Reading a minibinder interface on a bacterial DUF3757 protein

The target is a bacterial DUF3757 domain-containing protein, possibly just one domain of it. Its site is mostly strands, with a hydrophobic patch bordered by polar and charged side chains, many of them acidic. The binder, 87 residues long, meets it mainly through its first helix, a loop and its first strand. Every structure and binding outcome here is computed rather than measured.

Target sequence: MKLSSFFLLPAMLIATAASASPLKQSDPVQMSCPTPESISYANHIYTAPVTLPGWEGSWNSQPHRQQNVERFVSSLYFAKEGVKEGVLVNCTYELANGNEIDLAYSRKGEEDTLSNLIVTIEGNANWTPESLSTTERFYDCDSSADTCWFKAIKTVYQ

Starting binder sequence: MPEFTREQLRRLAKTARLTALRQAYDGFKELGNDDPLNIFPKPKVEKKDGYVEARVDAEDVNGRKLAFIVRARLDEDGDVEVEVEQV

Modelled complex:
Amino acid sequence: MKLSSFFLLPAMLIATAASASPLKQSDPVQMSCPTPESISYANHIYTAPVTLPGWEGSWNSQPHRQQNVERFVSSLYFAKEGVKEGVLVNCTYELANGNEIDLAYSRKGEEDTLSNLIVTIEGNANWTPESLSTTERFYDCDSSADTCWFKAIKTVYQ
Amino acid sequence: MPEFTREQLRRLAKTARLTALRQAYDGFKELGNDDPLNIFPKPKVEKKDGYVEARVDAEDVNGRKLAFIVRARLDEDGDVEVEVEQV
Repeated sequence: MKLSSFFLLPAMLIATAASASPLKQSDPVQMSCPTPESISYANHIYTAPVTLPGWEGSWNSQPHRQQNVERFVSSLYFAKEGVKEGVLVNCTYELANGNEIDLAYSRKGEEDTLSNLIVTIEGNANWTPESLSTTERFYDCDSSADTCWFKAIKTVYQ
Repeated sequence: MPEFTREQLRRLAKTARLTALRQAYDGFKELGNDDPLNIFPKPKVEKKDGYVEARVDAEDVNGRKLAFIVRARLDEDGDVEVEVEQV
């Protein structure tokens, strides 16, 4: 008997790779809220750049008076029950005076367009559900900007 | 003495923010718009004298507009109470 009985082991490689087909062409890209140190103030808003290839853009606030950005507070995610992708709503920071600001992502050149960043938080145990609803739920992550990572999927527009 | 501790201010701001965002989302659902393109506006959250206020101005994909003001304050037991006003 030859080792021909082991030639079926190469077929096991097909089984291990069978799951690698079209799913990889849409893999989400890891992103996170900006670090407090990367946030700057100009033209009455706080901004932080996004230089991630394919996701170039910025995080932007509503108009605020300038105060020092002291720390990351949390990131907010919203999803319907049973849906594995949802909206990254905002990133929240505490200012020196104790007030808070919210930053939201926009693609480069789309800062004046209403849009939502669609993400998944799967695989990040730092995201916890809020108890305000059971069917359509906010999740927050309050550990740090870097540990509150998510995977960006797409932007949706009005 | 500060009116709110830092922890109290965080609780008030979080509750006001989440309530305002929820009101906008539920308001558009009540109008029959359950499109994932419904925009979560950036709420404006401000500390006021005796409460924290969150305001949202929201518009759905059909151009319908809703606006809400949420005021969060502490009750006698130190728990957060909210008042919601549709503008």

Each step makes one mutation in the running best, which at first is the starting binder.

Would L37->F leave the binder binding the target any differently from the running best?

Prediction: No, essentially no differently. In the binder's loop, L37 rests against target V156. Phenylalanine keeps that contact, reaches target E85 and I118, and hydrogen-bonds through its backbone to target N116. Binder K42 loses its backbone bond to target Q62, which may offset the additions. Leucine stays.

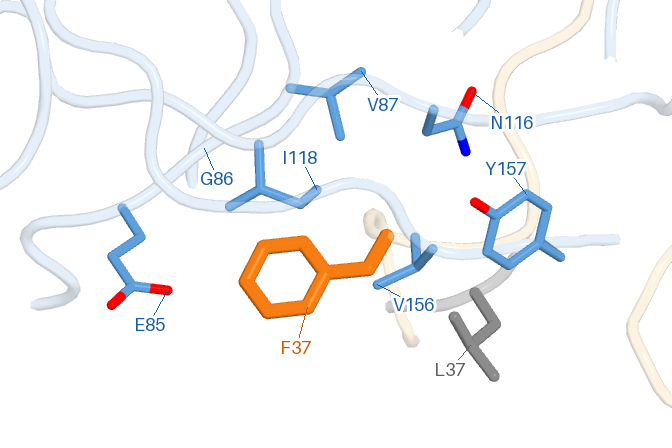
L37->F near target E85, N116, I118 and V156, with the old side chain gray, the new one orange and target residues blue. Each close-up shows one of several predicted models, with close polar atoms joined by dashes; the text goes by what most predictions agree on, which may be fewer bonds.

With L37->I, does the binder become less sticky toward the target?

Prediction: No, about equally sticky. Isoleucine trades target V156 for F78 and V87 and adds a backbone bond to target N116, while binder D34 loses its bond to target K80. One hydrophobic resting place seems as good as another, and the mutation is not kept.

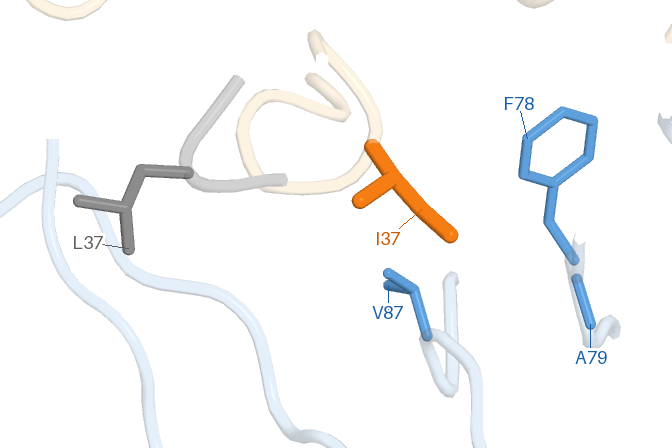
L37->I near target F78, A79 and V87, with the old binder laid onto the new pose.

Is V45->I a neutral change as far as binding goes?

Prediction: Yes, neutral. V45, in the binder's first strand, only grazes target E100, and isoleucine merely brushes target H64, E100 and D102. An extra carbon probably has little to offer these polar neighbours. Valine remains.

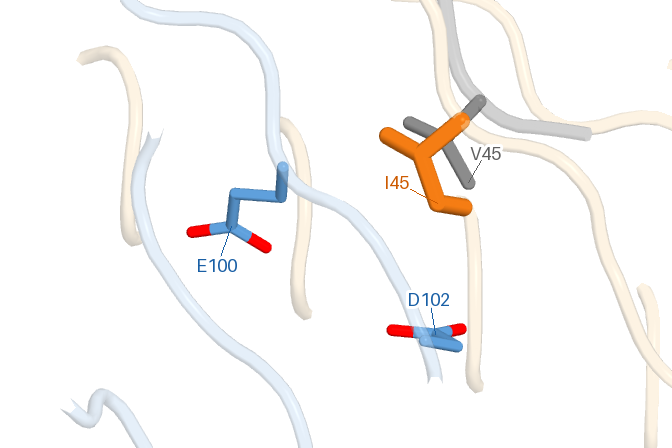
V45->I beside target E100 and D102.

Should the K29->R variant be considered a downgrade from the running best?

Prediction: No, essentially a lateral move. K29, on the binder's first helix, lies against target E136 and forms a salt bridge with it. Arginine gives up the packing but keeps the bridge, so either positive side chain appears to serve. Lysine stays.

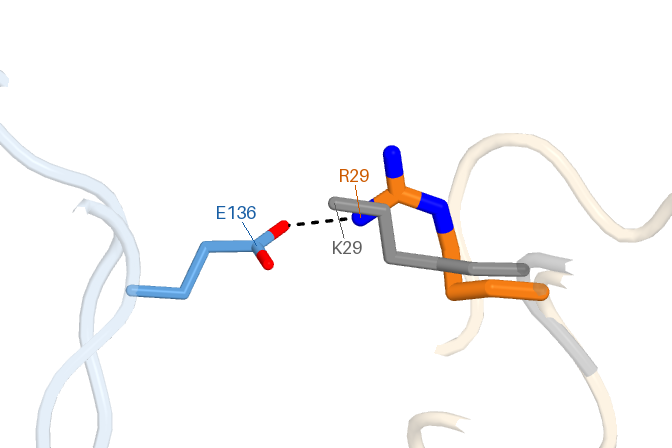
K29->R beside target E136.

Does R22->W improve, impair or maintain binding?

Prediction: It likely maintains it. R22, on the same helix, hydrogen-bonds to the backbone of target E136. Tryptophan instead lies against target F78, E136 and F138, while binder K42 and E59 lose backbone bonds to the target. The aromatic packing may only repay the lost polar contacts, and it is not adopted.

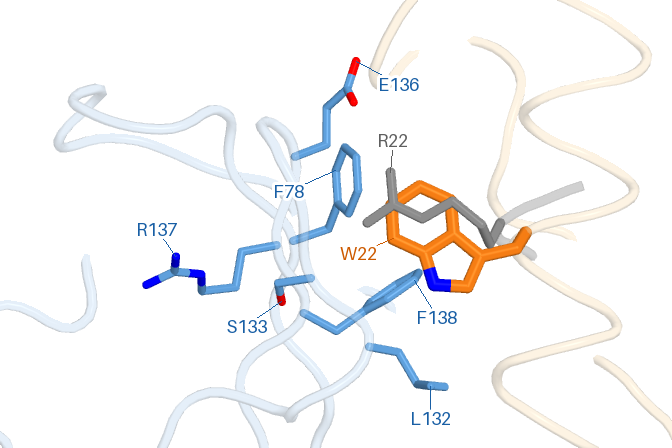
R22->W near target F78, E136 and F138.

Would K44->N make the binder hold the target any differently?

Prediction: No, much the same. This position in the binder's first strand is peripheral here: lysine skims target Q62, and asparagine skims target H64. Neither seems engaged enough to matter, so lysine is retained.

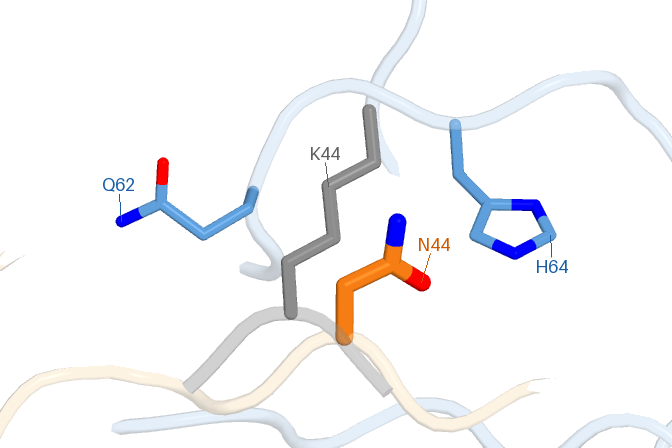
K44->N near target Q62 and H64.

Does the L37->V variant cling to the target less well?

Prediction: No, about equally well. The smaller side chain leaves target V156 for V87, and its backbone bonds to target N116. Binder R10 loses its salt bridge to target E100, without evident cost overall. This loop position appears to accept hydrophobic residues of several sizes, and leucine stays.

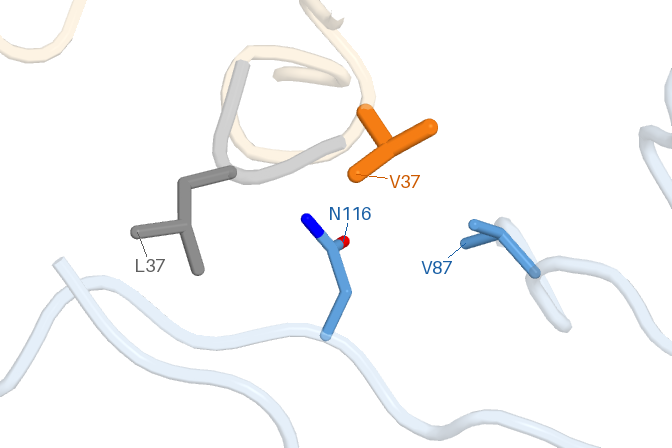
L37->V near target V87 and N116, with the old binder laid onto the new pose.

Is D34->Q neutral for binding?

Prediction: Yes, neutral. D34, in the binder's loop, makes a backbone hydrogen bond to target K80, whereas glutamine has no lasting contact with the target. That bond looks dispensable. The running best is unchanged.

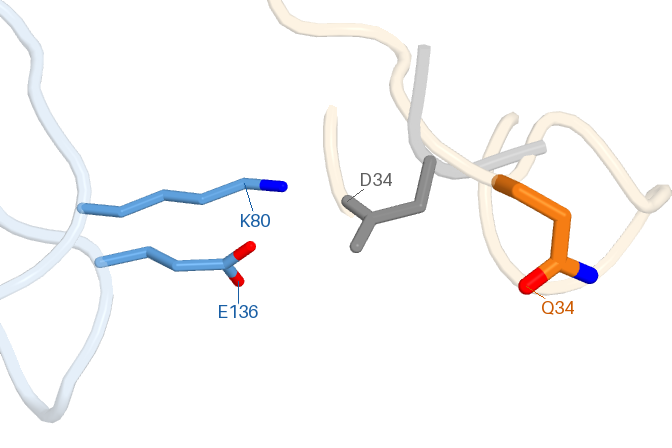
D34->Q near target K80 and E136.

Would D34->G count as a downgrade from the running best?

Prediction: No, an upgrade. Glycine also gives up the bond to target K80 and makes no stable contact, and binder E59 loses its backbone bond to target Q158. The contacts do not explain the gain. Since glutamine brings no benefit, removing the charge is probably not enough; glycine's backbone freedom may help the loop settle. This variant becomes the running best.

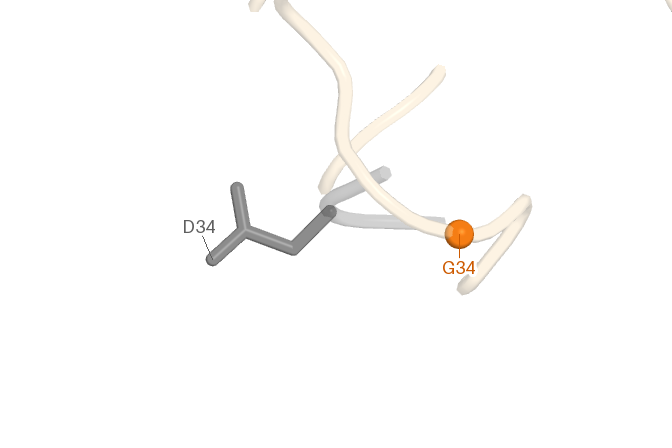
D34->G with the old binder laid onto the new pose and no target residue close enough to be drawn.

Is R6->I expected to improve, impair or maintain binding?

Prediction: It likely impairs it. R6, early in the binder's first helix, lies against target R71 and E94 and forms a salt bridge with E94, despite the like charge of R71. Isoleucine keeps no steady contact. Binder R10 picks up a bridge to E94 but leaves target V73, apparently a poor substitute. This charged edge seems to need arginine's reach or charge, so R6 stays.

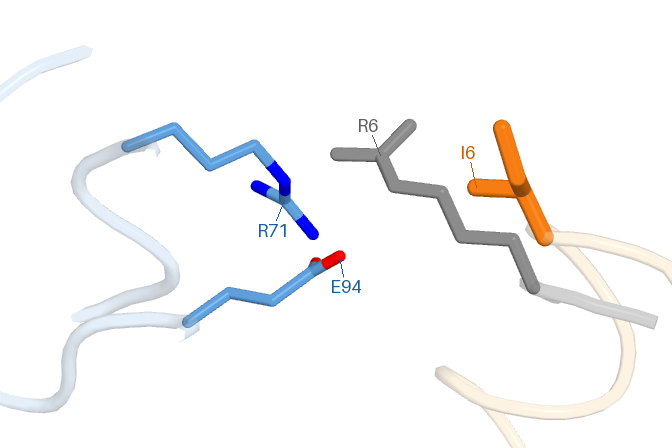
R6->I beside target R71 and E94.

Would F40->L change how strongly the binder binds?

Prediction: No, not appreciably. F40, in the binder's first strand, sits on the target's hydrophobic patch of F78, V87, V89 and F138. Leucine loses that packing but makes a backbone bond to target N116. Binder K42 gains a bond to the backbone of target S115, and binder R22 a salt bridge to target E136. These polar gains may compensate. Phenylalanine remains.

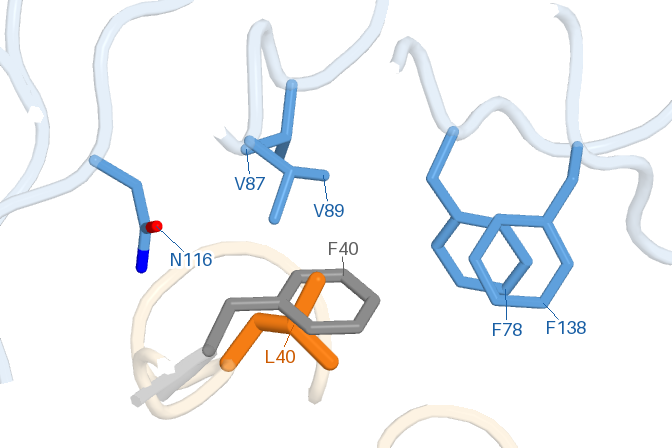
F40->L near target F78, V87, V89, N116 and F138.

With P43->T, does the binder become less sticky toward the target?

Prediction: No, it becomes stickier. P43, in the binder's first strand, simply rests against target D102, while threonine hydrogen-bonds to target N90 and D102. Nearby contacts rearrange: binder Y25 moves from target E136 to F138, binder P36 meets target F78, and binder R22 gains a salt bridge to E136. A hydroxyl suits these polar partners, but the gain could also come from removing proline, which lacks a backbone NH and fits strands poorly. The running best now carries both D34->G and P43->T.

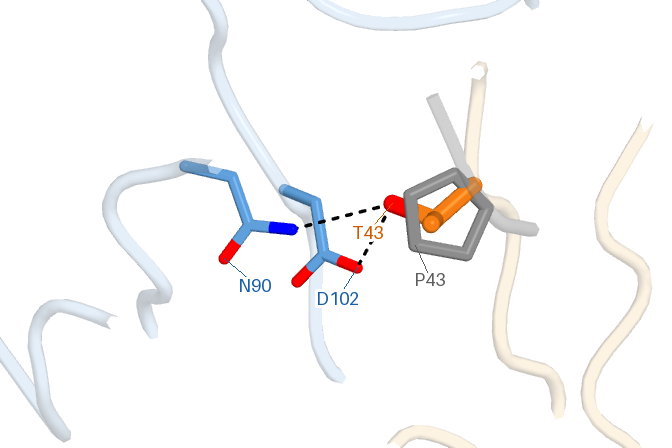
P43->T beside target N90 and D102.

Is F40->P a neutral change as far as binding goes?

Prediction: No, it is detrimental. In the current running best, binder F40 has moved and lies against target L114, S115, N116, V156, Y157 and Q158. Proline loses all of this and only grazes target V89. The pose shifts, and binder R17 loses its salt bridge to target D102. Because leucine was tolerated earlier, proline's backbone constraint is a plausible cause alongside the lost packing. The mutation is dropped.

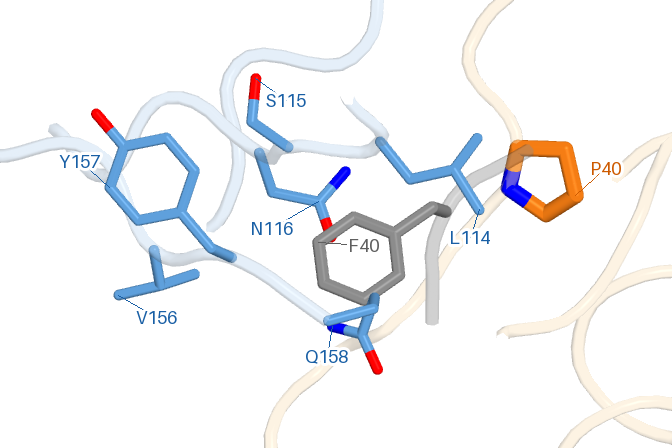
F40->P near target L114, S115, N116, V156, Y157 and Q158.

Should F40->I be seen as a downgrade from the running best?

Prediction: No, a lateral move. Isoleucine keeps target L114, S115, N116 and Q158, though not V156 or Y157, and binder K42 also comes to touch L114. A bulky, strand-friendly hydrophobic residue seems sufficient without an aromatic ring. F40 stays.

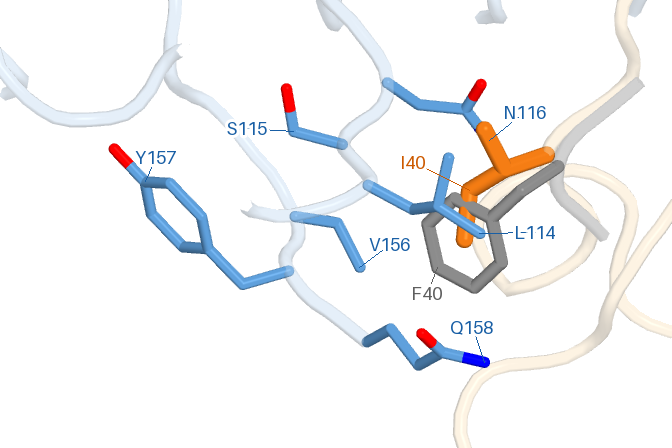
F40->I near target L114, S115, N116, V156, Y157 and Q158.

Does K47->F improve, impair or maintain binding?

Prediction: It likely maintains it. K47, further along the binder's first strand, hydrogen-bonds to the backbone of target N97 and through its own backbone to target N99. Phenylalanine replaces these bonds with packing against target G98 and N99, seemingly an even trade. Lysine is kept.

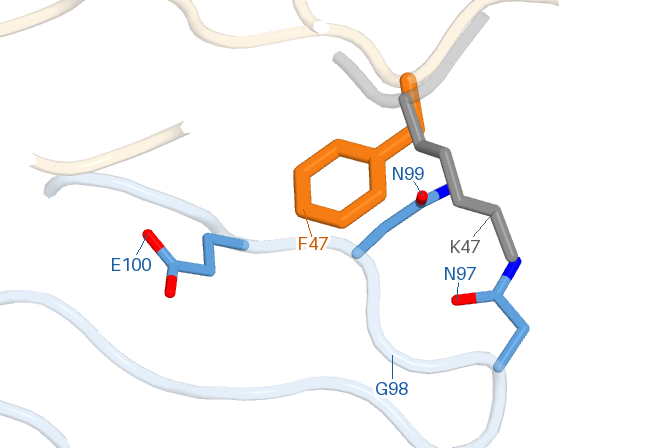
K47->F near target N97, G98, N99 and E100.

Would T43->L leave the binder binding any differently from the running best?

Prediction: No, essentially no differently. Leucine loses threonine's hydrogen bonds to target N90 and D102, and only brushes those residues and target Q62. This suggests that the earlier gain owes more to removing proline than to adding a hydroxyl, although a new salt bridge from binder R6 to target E70 could mask a loss. Threonine remains.

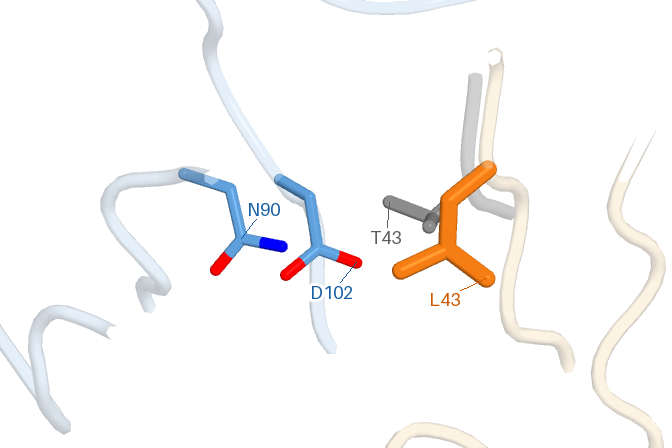
T43->L beside target N90 and D102.

Does P36->I make the binder less sticky toward the target?

Prediction: No, about equally sticky. P36, in the binder's loop, touches target F78 and K80. Isoleucine keeps F78 and exchanges K80 for target A79 and E136. Either nonpolar side chain appears to cover F78 adequately, and proline stays.

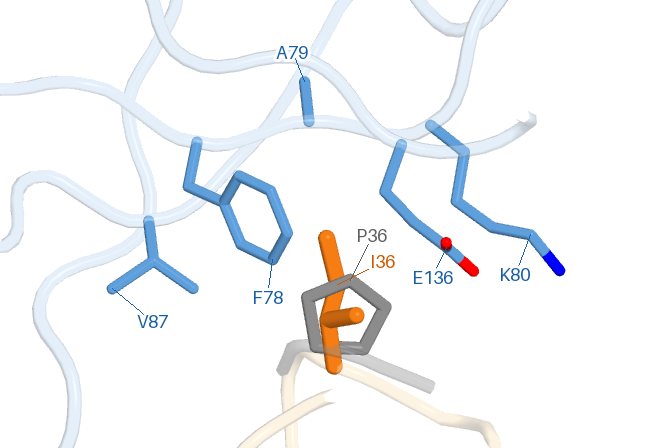
P36->I near target F78, A79, K80 and E136.

The best design overall carries D34->G and P43->T. It is predicted to bind far better than the start, with a confidently modelled interface.

Final binder sequence: MPEFTREQLRRLAKTARLTALRQAYDGFKELGNGDPLNIFPKTKVEKKDGYVEARVDAEDVNGRKLAFIVRARLDEDGDVEVEVEQV

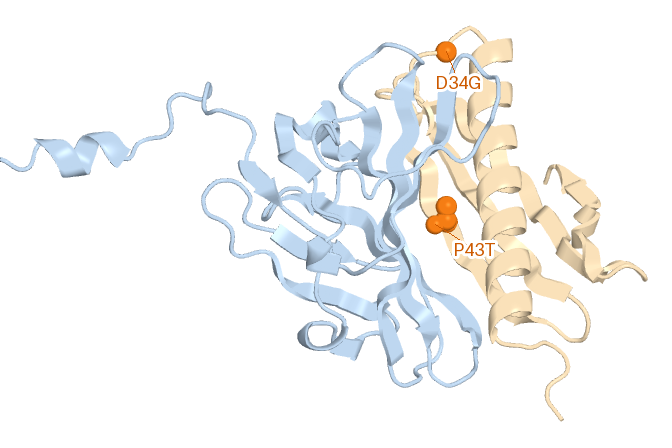
The final complex, with the target pale blue, the binder pale orange and the side chains that differ from the start as orange spheres.

The predictions favor a helix that offers long, positive side chains to the target's acids: binder R6 to E94, R10 to E100, K14 to E130 and D140, R17 to E100 and D102, and R22 and K29 to E136. Among these, binder L18, L21 and Y25 cover the target's hydrophobic patch of L76, F78, V89 and F138. Of these helix positions only 6, 22 and 29 are varied, so the roles of the rest are inferred from modelled contacts alone.

In the binder's loop, the predictions favor glycine at 34 and accept the nonpolar alternatives tried at 36 and 37. In its first strand, they favor a bulky hydrophobic residue at 40, against target L114 to N116 and the end of the target chain, and threonine or leucine at 43, beside target N90 and D102. They argue against proline at 40 or 43, and against replacing R6 with a shorter, nonpolar side chain such as isoleucine. Adding aromatic bulk at 22, 37 or 47 brings no predicted gain.